The target is a bacterial peptidyl-prolyl cis-trans isomerase C: MPKAMARHILVKTEAEAAQLKKRIANGEAFDVLAKKYSTCPSGKKGGDLGEVRPGQMVRSIDLVIFKKPLREVHGPVKSQFGYHLVQVFYRD

The starting design is a 72-residue minibinder: GRRLSPRELREYRAFVRYMRRRYPEFAEQFVAAFDRLLEQGLSVEEAREEMWQEMRLYFGGEFQKPRDWRNQ

Modelled complex:
């Protein structure tokens, strides 16, 4: 069964997500920004989603985790709670 | 938006009560998200299943869908 390891940052607006994406591209640490700015409890652990299997996440995030290039930061991606940046480390 | 049957309304109320009891700090936003999914045309069952996915994403790897959520 396929599985992945991923992390994310959740913020309220698309503009906030885009700004954080630029800061990561400029060398700021994803996990530090997650702890500081993510609006959800997973942010306190650097945005770690742990082991993810297909269908566990909402569809828009599932597609990123299982279809998009590894190690790149993807997003902004909308969910019911705002906008996500997502990075996938491993996928089998 | 379609109208909920009496059975669907009972399932709606049960899930709202669960979210308010289990996650009081987050319940307002969870209920708002659940209502939005229903407004988009999902059935109560479909919206509830998507809410489990939203909560898994929101809480991260420690979240597990409860087996007996109706009795929480």
């Amino acid at each position: 069964m396929p599985k992945a390891m991923a992390r994310h940052i959740l913020v309220k607006t698309e503009a906030e997500a885009a700004q954080l994406k630029k800061r990561i591209a400029n060398g700021e640490a994803f996990d530090v920004l997650a702890k500081k700015y993510s609006t959800c409890p997973s942010g306190k652990k650097g945005g770690d989603l742990g082991e993810v299997r297909p269908g566990q996440m909402v569809r828009s995030i599932d597609l990123v985790i299982f279809k998009k290039p590894l190690r790149e930061v993807h997003g902004p991606v909308k969910s019911q709670f705002g906008y996500h940046l997502v990075q996938v480390f491993y996928r089998d | 938006g379609r109208r909920l049957s009496p059975r669907e309304l009972r399932e709606y109320r049960a899930f709202v009560r669960y979210m308010r009891r289990r996650y009081p700090e987050f319940a307002e936003q969870f209920v708002a998200a659940f209502d939005r999914l229903l407004e988009q045309g999902l059935s109560v069952e479909e919206a509830r299943e998507e809410m489990w996915q939203e909560m898994r994403l929101y809480f991260g790897g420690e979240f597990q869908k409860p087996r007996d959520w109706r009795n929480q």

The site on the target has a largely hydrophobic centre, formed by L10, C40, P41, L49, M57, V58 and F81. Around it lie exposed backbone groups and the polar side chains of K45, D48, Q56 and Q80. The binder lays helix 3 across the centre, with helix 2 alongside, against target P41, Q80 and F81.

All structures and outcomes here come from comparing computed models, not from measurement. Each candidate adds mutations to the running best, which is initially the starting design.

## Candidate 1

The mutations are E to D at position 54, Y to M at position 58 and E to A at position 62. Predicted binding is much weaker. In the starting binder, E54 hydrogen bonds to the backbone of target Q80, Y58 nestles among target L10, C40, P41 and F81, and E62 pairs with target K45. The mutant cannot be placed reliably, so which change matters most is unclear.

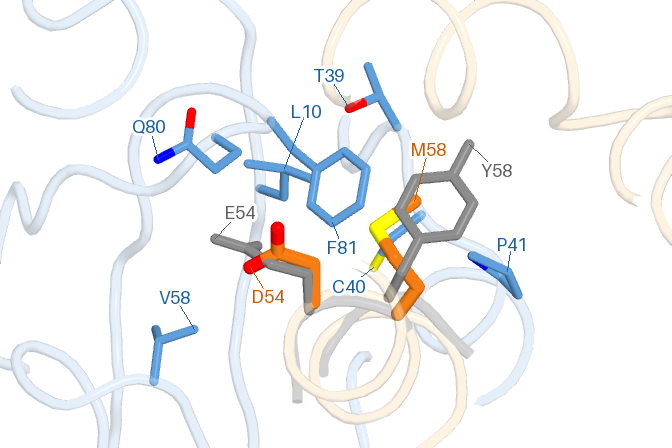
Binder Y58 to M and E54 to D near target L10, P41, Q80 and F81, with old side chains gray, new ones orange and target residues blue. These views use one predicted model apiece and draw its polar contacts as dashes; some don't hold up in repeat predictions, and the text doesn't count them.

## Candidate 2

With Q to T at position 53 and E to H at position 54, the modelled interaction gets weaker. Both new side chains still touch the target, but the hydrogen bonds to its backbone at G55 and Q80 disappear. Simply occupying this space seems to be worth less than supplying a well-placed polar group.

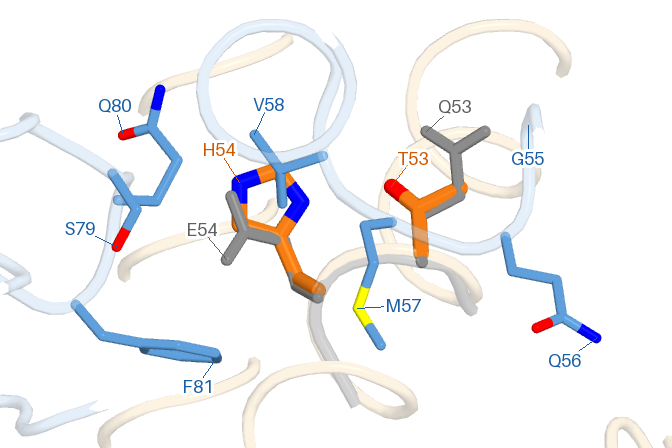
Binder Q53 to T and E54 to H beside target G55, M57, Q80 and F81.

## Candidate 3

Combining F to Y at position 30 with R to A at position 56 is predicted to be deleterious. Either ring at position 30 meets target F81. Alanine, however, touches only target Q56 and cannot replace arginine's hydrogen bonds to the backbone of target L49 and E51. Binder L57 also loses target H8 and L49, suggesting that the arginine helps seat its neighbour.

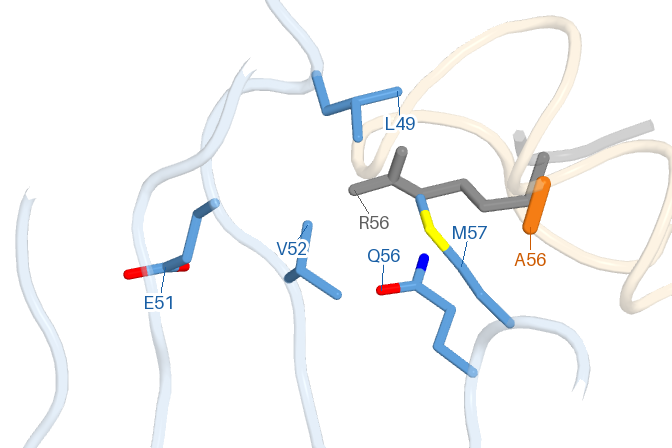
Binder R56 to A near target L49, E51, Q56 and M57.

## Candidate 4

This candidate carries L to V at position 57, F to I at position 59 and G to I at position 61. Predicted binding is stronger, and it becomes the running best.

The smaller V57 keeps target M57 and I61 but gives up other contacts, I59 only grazes target P41 and S42, and binder E62 loses its salt bridge. In return, the binder's new I61 lies against target D48, L49 and G50, which glycine hardly reaches, and binder Y58 hydrogen bonds to the backbone of target T39. The added loop contact plausibly outweighs the losses, though no mutation is tested alone.

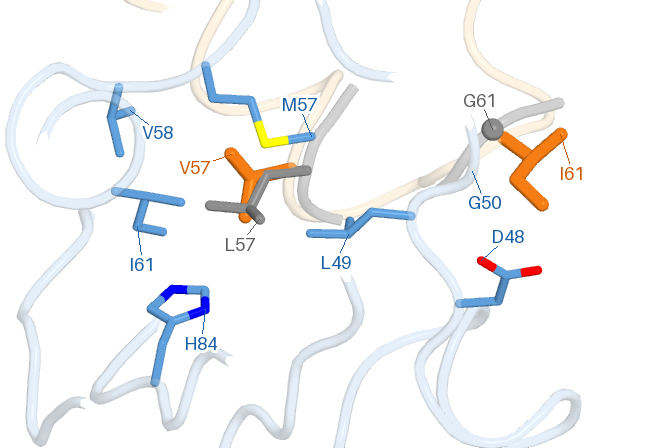
Binder L57 to V and G61 to I among target D48, L49, G50 and M57.

## Candidate 5

Changing L to S at position 37 and E to F at position 54 makes the modelled interaction much weaker. Serine scarcely reaches target Q80, where leucine rests. Phenylalanine meets target V58, S79 and F81 but cannot hydrogen bond to the Q80 backbone, and binder Y58 loses target F81. New contacts elsewhere apparently do not compensate.

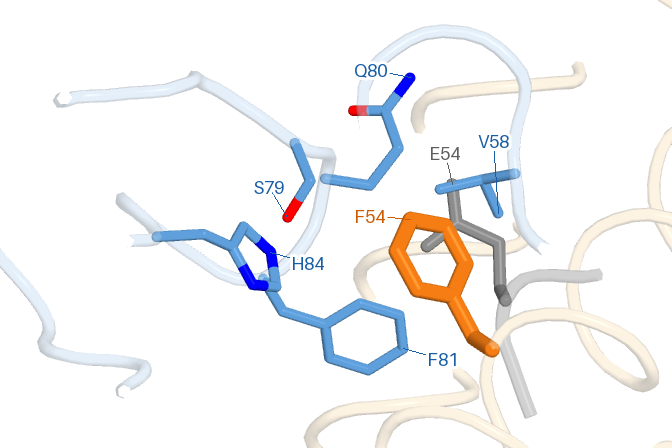
Binder E54 to F beside target V58, S79, Q80 and F81.

## Candidate 6

Together, R to L at position 36, M to I at position 51 and Y to V at position 58 are predicted to be strongly damaging. Target Q80 loses its hydrogen bonds to binder positions 36 and 54. Valine keeps target C40 and F81 but falls short of L10, T39 and P41, all within tyrosine's reach. Position 51 has little contact to lose.

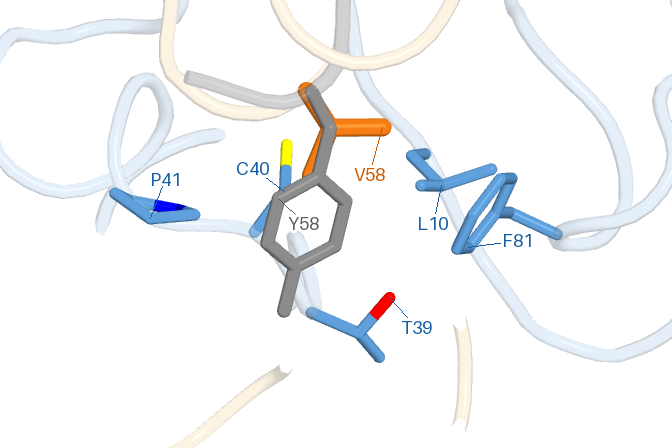
Binder Y58 to V among target L10, T39, C40, P41 and F81.

## Candidate 7

Next come F to W at position 26, A to S at position 33 and R to P at position 56. Predicted binding is far weaker, and no dependable bound arrangement emerges. Proline cannot make arginine's bonds to target L49 and E51 and may distort helix 3, but the other mutations could also disturb packing at target P41, Q80 and F81.

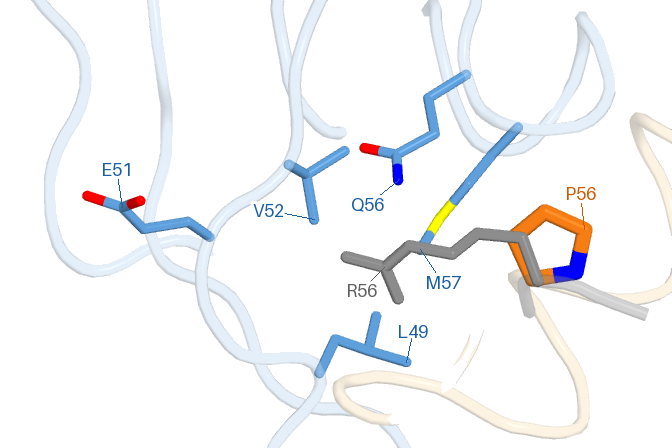
Binder R56 to P near target L49, E51 and M57.

## Candidate 8

The mutations Q to I at position 53, I to N at position 59 and E to D at position 62 are predicted to be highly deleterious. The binder's placement becomes uncertain. Of the replaced residues, only Q53 is closely engaged in the running best, so losing its hydrogen bond to target G55 is a reasonable suspect.

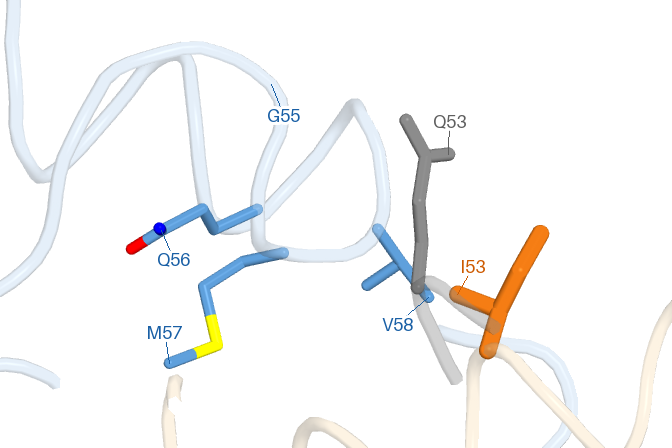
Binder Q53 to I beside target G55, Q56, M57 and V58.

## Candidate 9

With A to L at position 33, E to S at position 50 and R to D at position 56, the modelled interaction gets much weaker. The complex is too uncertain to read. Chemically, aspartate cannot donate arginine's hydrogen bonds and may be repelled by target E51, while leucine may crowd target Q80 and F81 where alanine fits.

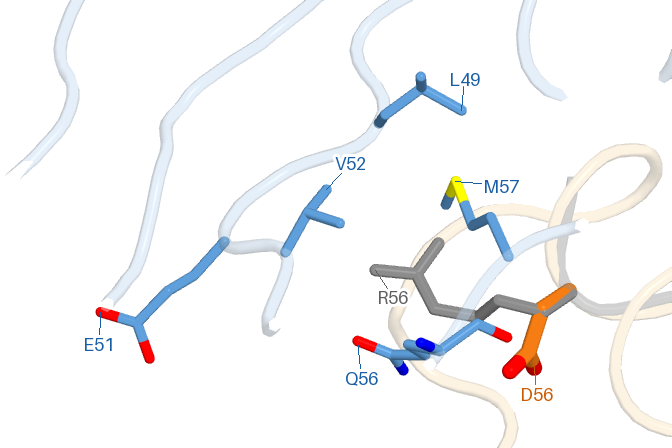
Binder R56 to D near target L49, E51 and M57.

## Candidate 10

Mutating E to L at position 50 and I to R at position 61 is predicted to be advantageous, and both mutations join the running best. Arginine keeps contact with target G50 and forms a salt bridge with target D48, whose charge isoleucine cannot complement. Binder E62 regains its bridge to target K45, although Y58 loses its bond to target T39.

Position 50 goes from brushing target V58 to having no consistent partner. Charge pairing in the loop is therefore the likelier explanation, but a contribution from L50 cannot be excluded.

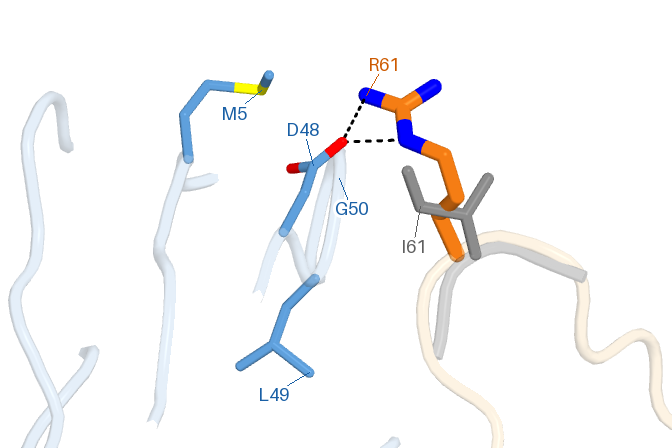
Binder I61 to R beside target M5, D48, L49 and G50.

## Candidate 11

After R to E at position 7 and Y to A at position 58, predicted binding is much weaker. Neither residue at position 7 engages the target. Alanine retains target F81 and its backbone bonds to target S42, but it gives up the ring's contacts with L10, C40 and P41. Even with new polar contacts from binder E25 and Q29, vacating this pocket appears costly.

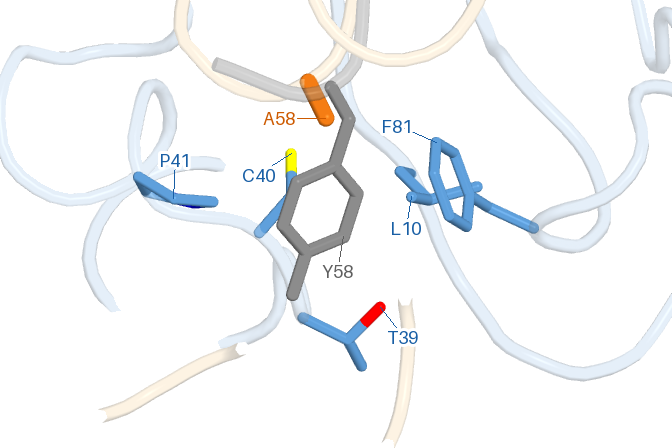
Binder Y58 to A among target L10, C40, P41 and F81.

## Candidate 12

Here Q to F at position 53, I to Q at position 59 and R to Q at position 61 are predicted to be severely damaging. No trustworthy placement results. Phenylalanine cannot reproduce the hydrogen bond to target G55, and neutral glutamine cannot form a salt bridge with target D48, so either may contribute.

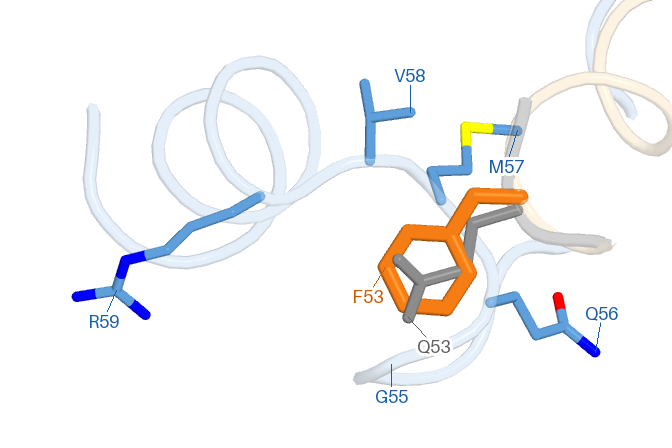
Binder Q53 to F, overlaid on the running best's pose, near target G55, Q56 and V58.

## Candidate 13

The mutations are F to W at position 26, Q to W at position 53 and V to W at position 57. The modelled interaction gets far weaker, leaving the new contacts undetermined. Binder Q53 and V57 sit one helical turn apart against target M57, where two tryptophans may be too bulky. W26 could also upset the contact with target P41.

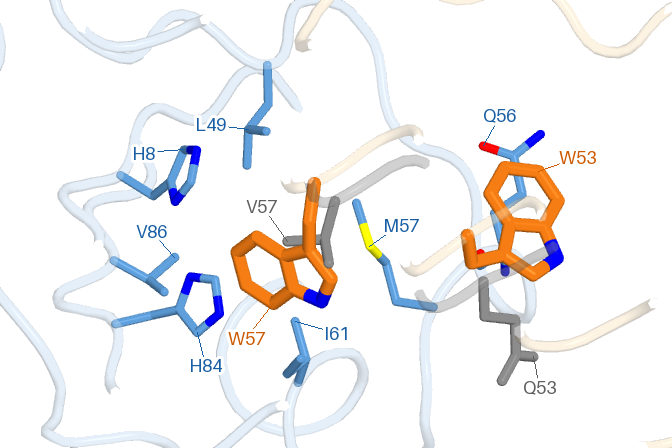
Binder V57 and Q53, each changed to W, near target H8, M57, I61 and H84.

## Candidate 14

Introducing E to R at position 54, R to F at position 61 and E to Y at position 62 leaves predicted binding much weaker. The bound geometry is unreliable, but the mutations remove the charges that pair with target D48 and K45 and reverse the charge beside target Q80. Any of these could matter.

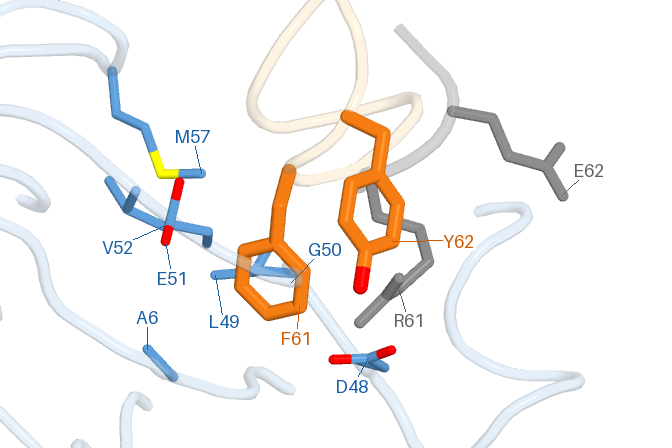
Binder R61 to F and E62 to Y, overlaid on the running best's pose, near target D48, L49 and G50.

## Candidate 15

Pairing Y to A at position 58 with R to P at position 61 is predicted to be strongly deleterious. Alanine again gives up target L10, C40 and P41, while proline touches target L49 and G50 without bridging to D48. The resemblance to candidate 11 points toward the missing ring as a shared cause.

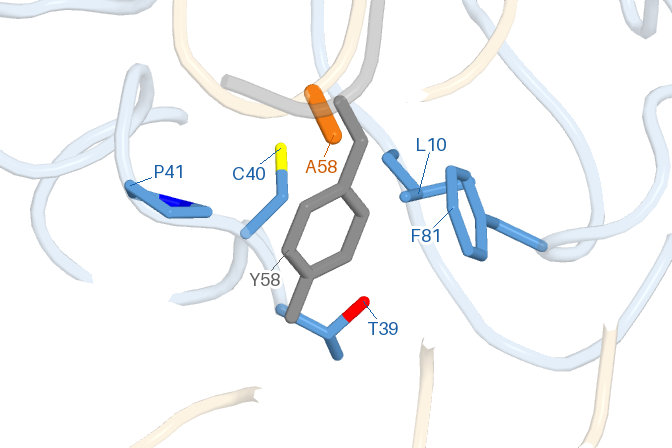
Binder Y58 to A beside target L10, C40, P41 and F81.

## Candidate 16

With A to E at position 33, E to H at position 54 and R to K at position 56, the modelled interaction gets much weaker. Lysine preserves the bonds to target L49 and E51, so the trouble probably lies elsewhere. E33 makes less contact than alanine, binder F30 loses target F81, and neither R36 nor H54 hydrogen bonds to target Q80. Glutamate may be pushing helix 2 away.

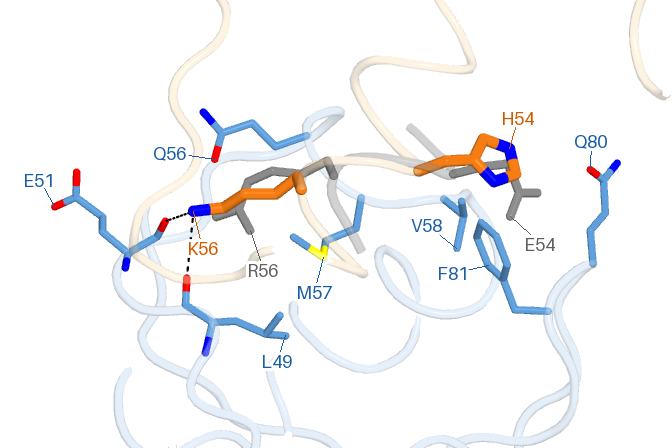
Binder R56 to K and E54 to H near target L49, E51, Q80 and F81.

## Candidate 17

For E to H at position 54 with Y to F at position 58, predicted binding is weaker. Phenylalanine keeps tyrosine's packing partners, and histidine keeps glutamate's. The visible loss is the hydrogen bond to the backbone of target Q80, a plausible cause, although tyrosine's missing hydroxyl may also count.

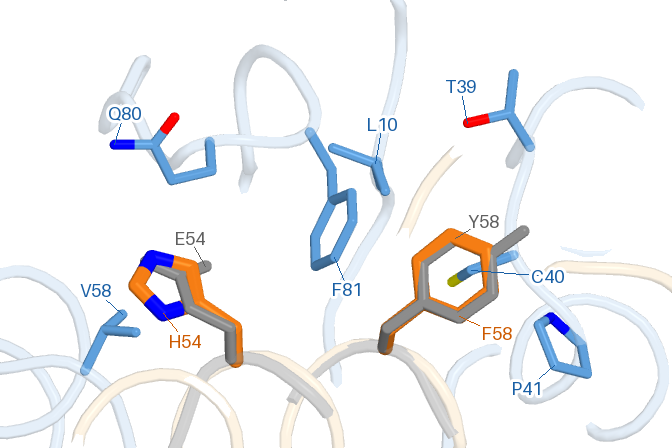
Binder Y58 to F and E54 to H among target L10, P41, Q80 and F81.

## Candidate 18

The combination of F to Y at position 34, E to F at position 54 and R to P at position 61 is predicted to be very damaging. Position 34 stays out of the interface. F54 touches target V58 and F81 but loses Q80, and the binder's loop loses its salt bridges to target D48 and K45. Nonpolar contact seems a poor substitute for these polar links.

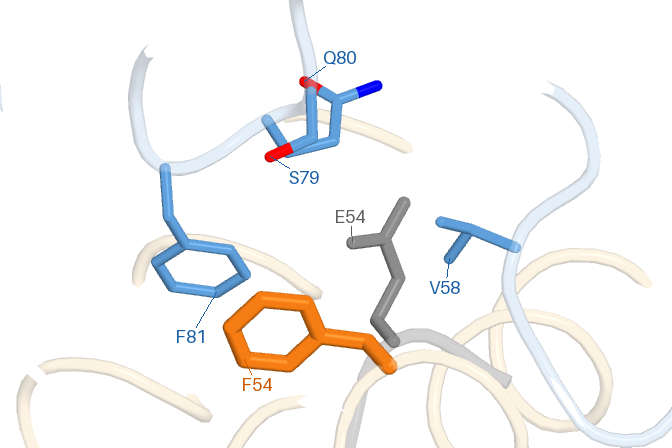
Binder E54 to F near target V58, S79, Q80 and F81.

## Candidate 19

This candidate has R to W at position 56, V to T at position 57 and Y to M at position 58. Predicted binding is far weaker. Tryptophan adds contact with target V52 but forfeits the backbone bonds to L49 and E51, and methionine misses target P41. Threonine gains a backbone bond to target V58 while leaving target I61 and H84. The cost may be shared among all three.

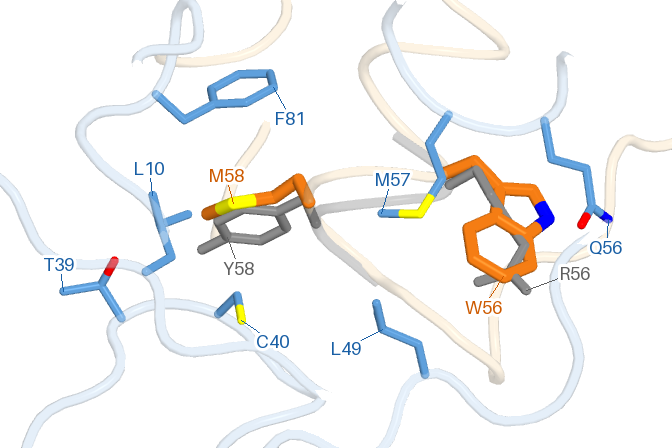
Binder Y58 to M and R56 to W near target L10, L49, M57 and F81.

## What the predictions favor

The best design overall is candidate 10, which differs from the start by carrying L50, V57, I59 and R61: GRRLSPRELREYRAFVRYMRRRYPEFAEQFVAAFDRLLEQGLSVEEARELMWQEMRVYIGREFQKPRDWRNQ

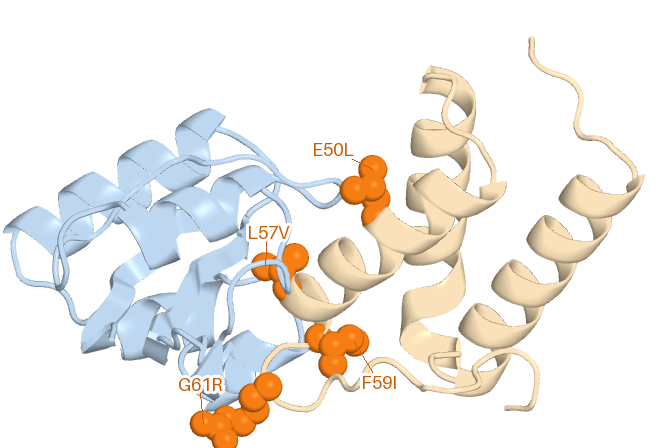
The final complex, with the target pale blue, the binder pale orange and side chains that differ from the start as orange spheres.

The predictions favor a hydrophobic centre on helix 3 surrounded by polar anchors. At the centre, they favor an aromatic ring at binder position 58, against target L10, C40, P41 and F81, and a modest aliphatic side chain at position 57, against target M57. The anchors are binder Q53, E54 and R56, whose side chains hydrogen bond to the target backbone at G55, at Q80, and at L49 and E51, respectively.

On helix 2, the favored design keeps aromatic F26 and F30 against target P41 and F81, with a small A33, a hydrogen-bonding R36 and an aliphatic L37 around target Q80. In the loop, it pairs a positive residue at position 61 with target D48 and a negative one at position 62 with target K45.

The predictions argue against small or flexible replacements at position 58, added bulk at 33, 53 or 57, proline in helix 3, and trading polar anchors for packing alone. Because every candidate combines mutations, each of these single-position preferences remains an inference.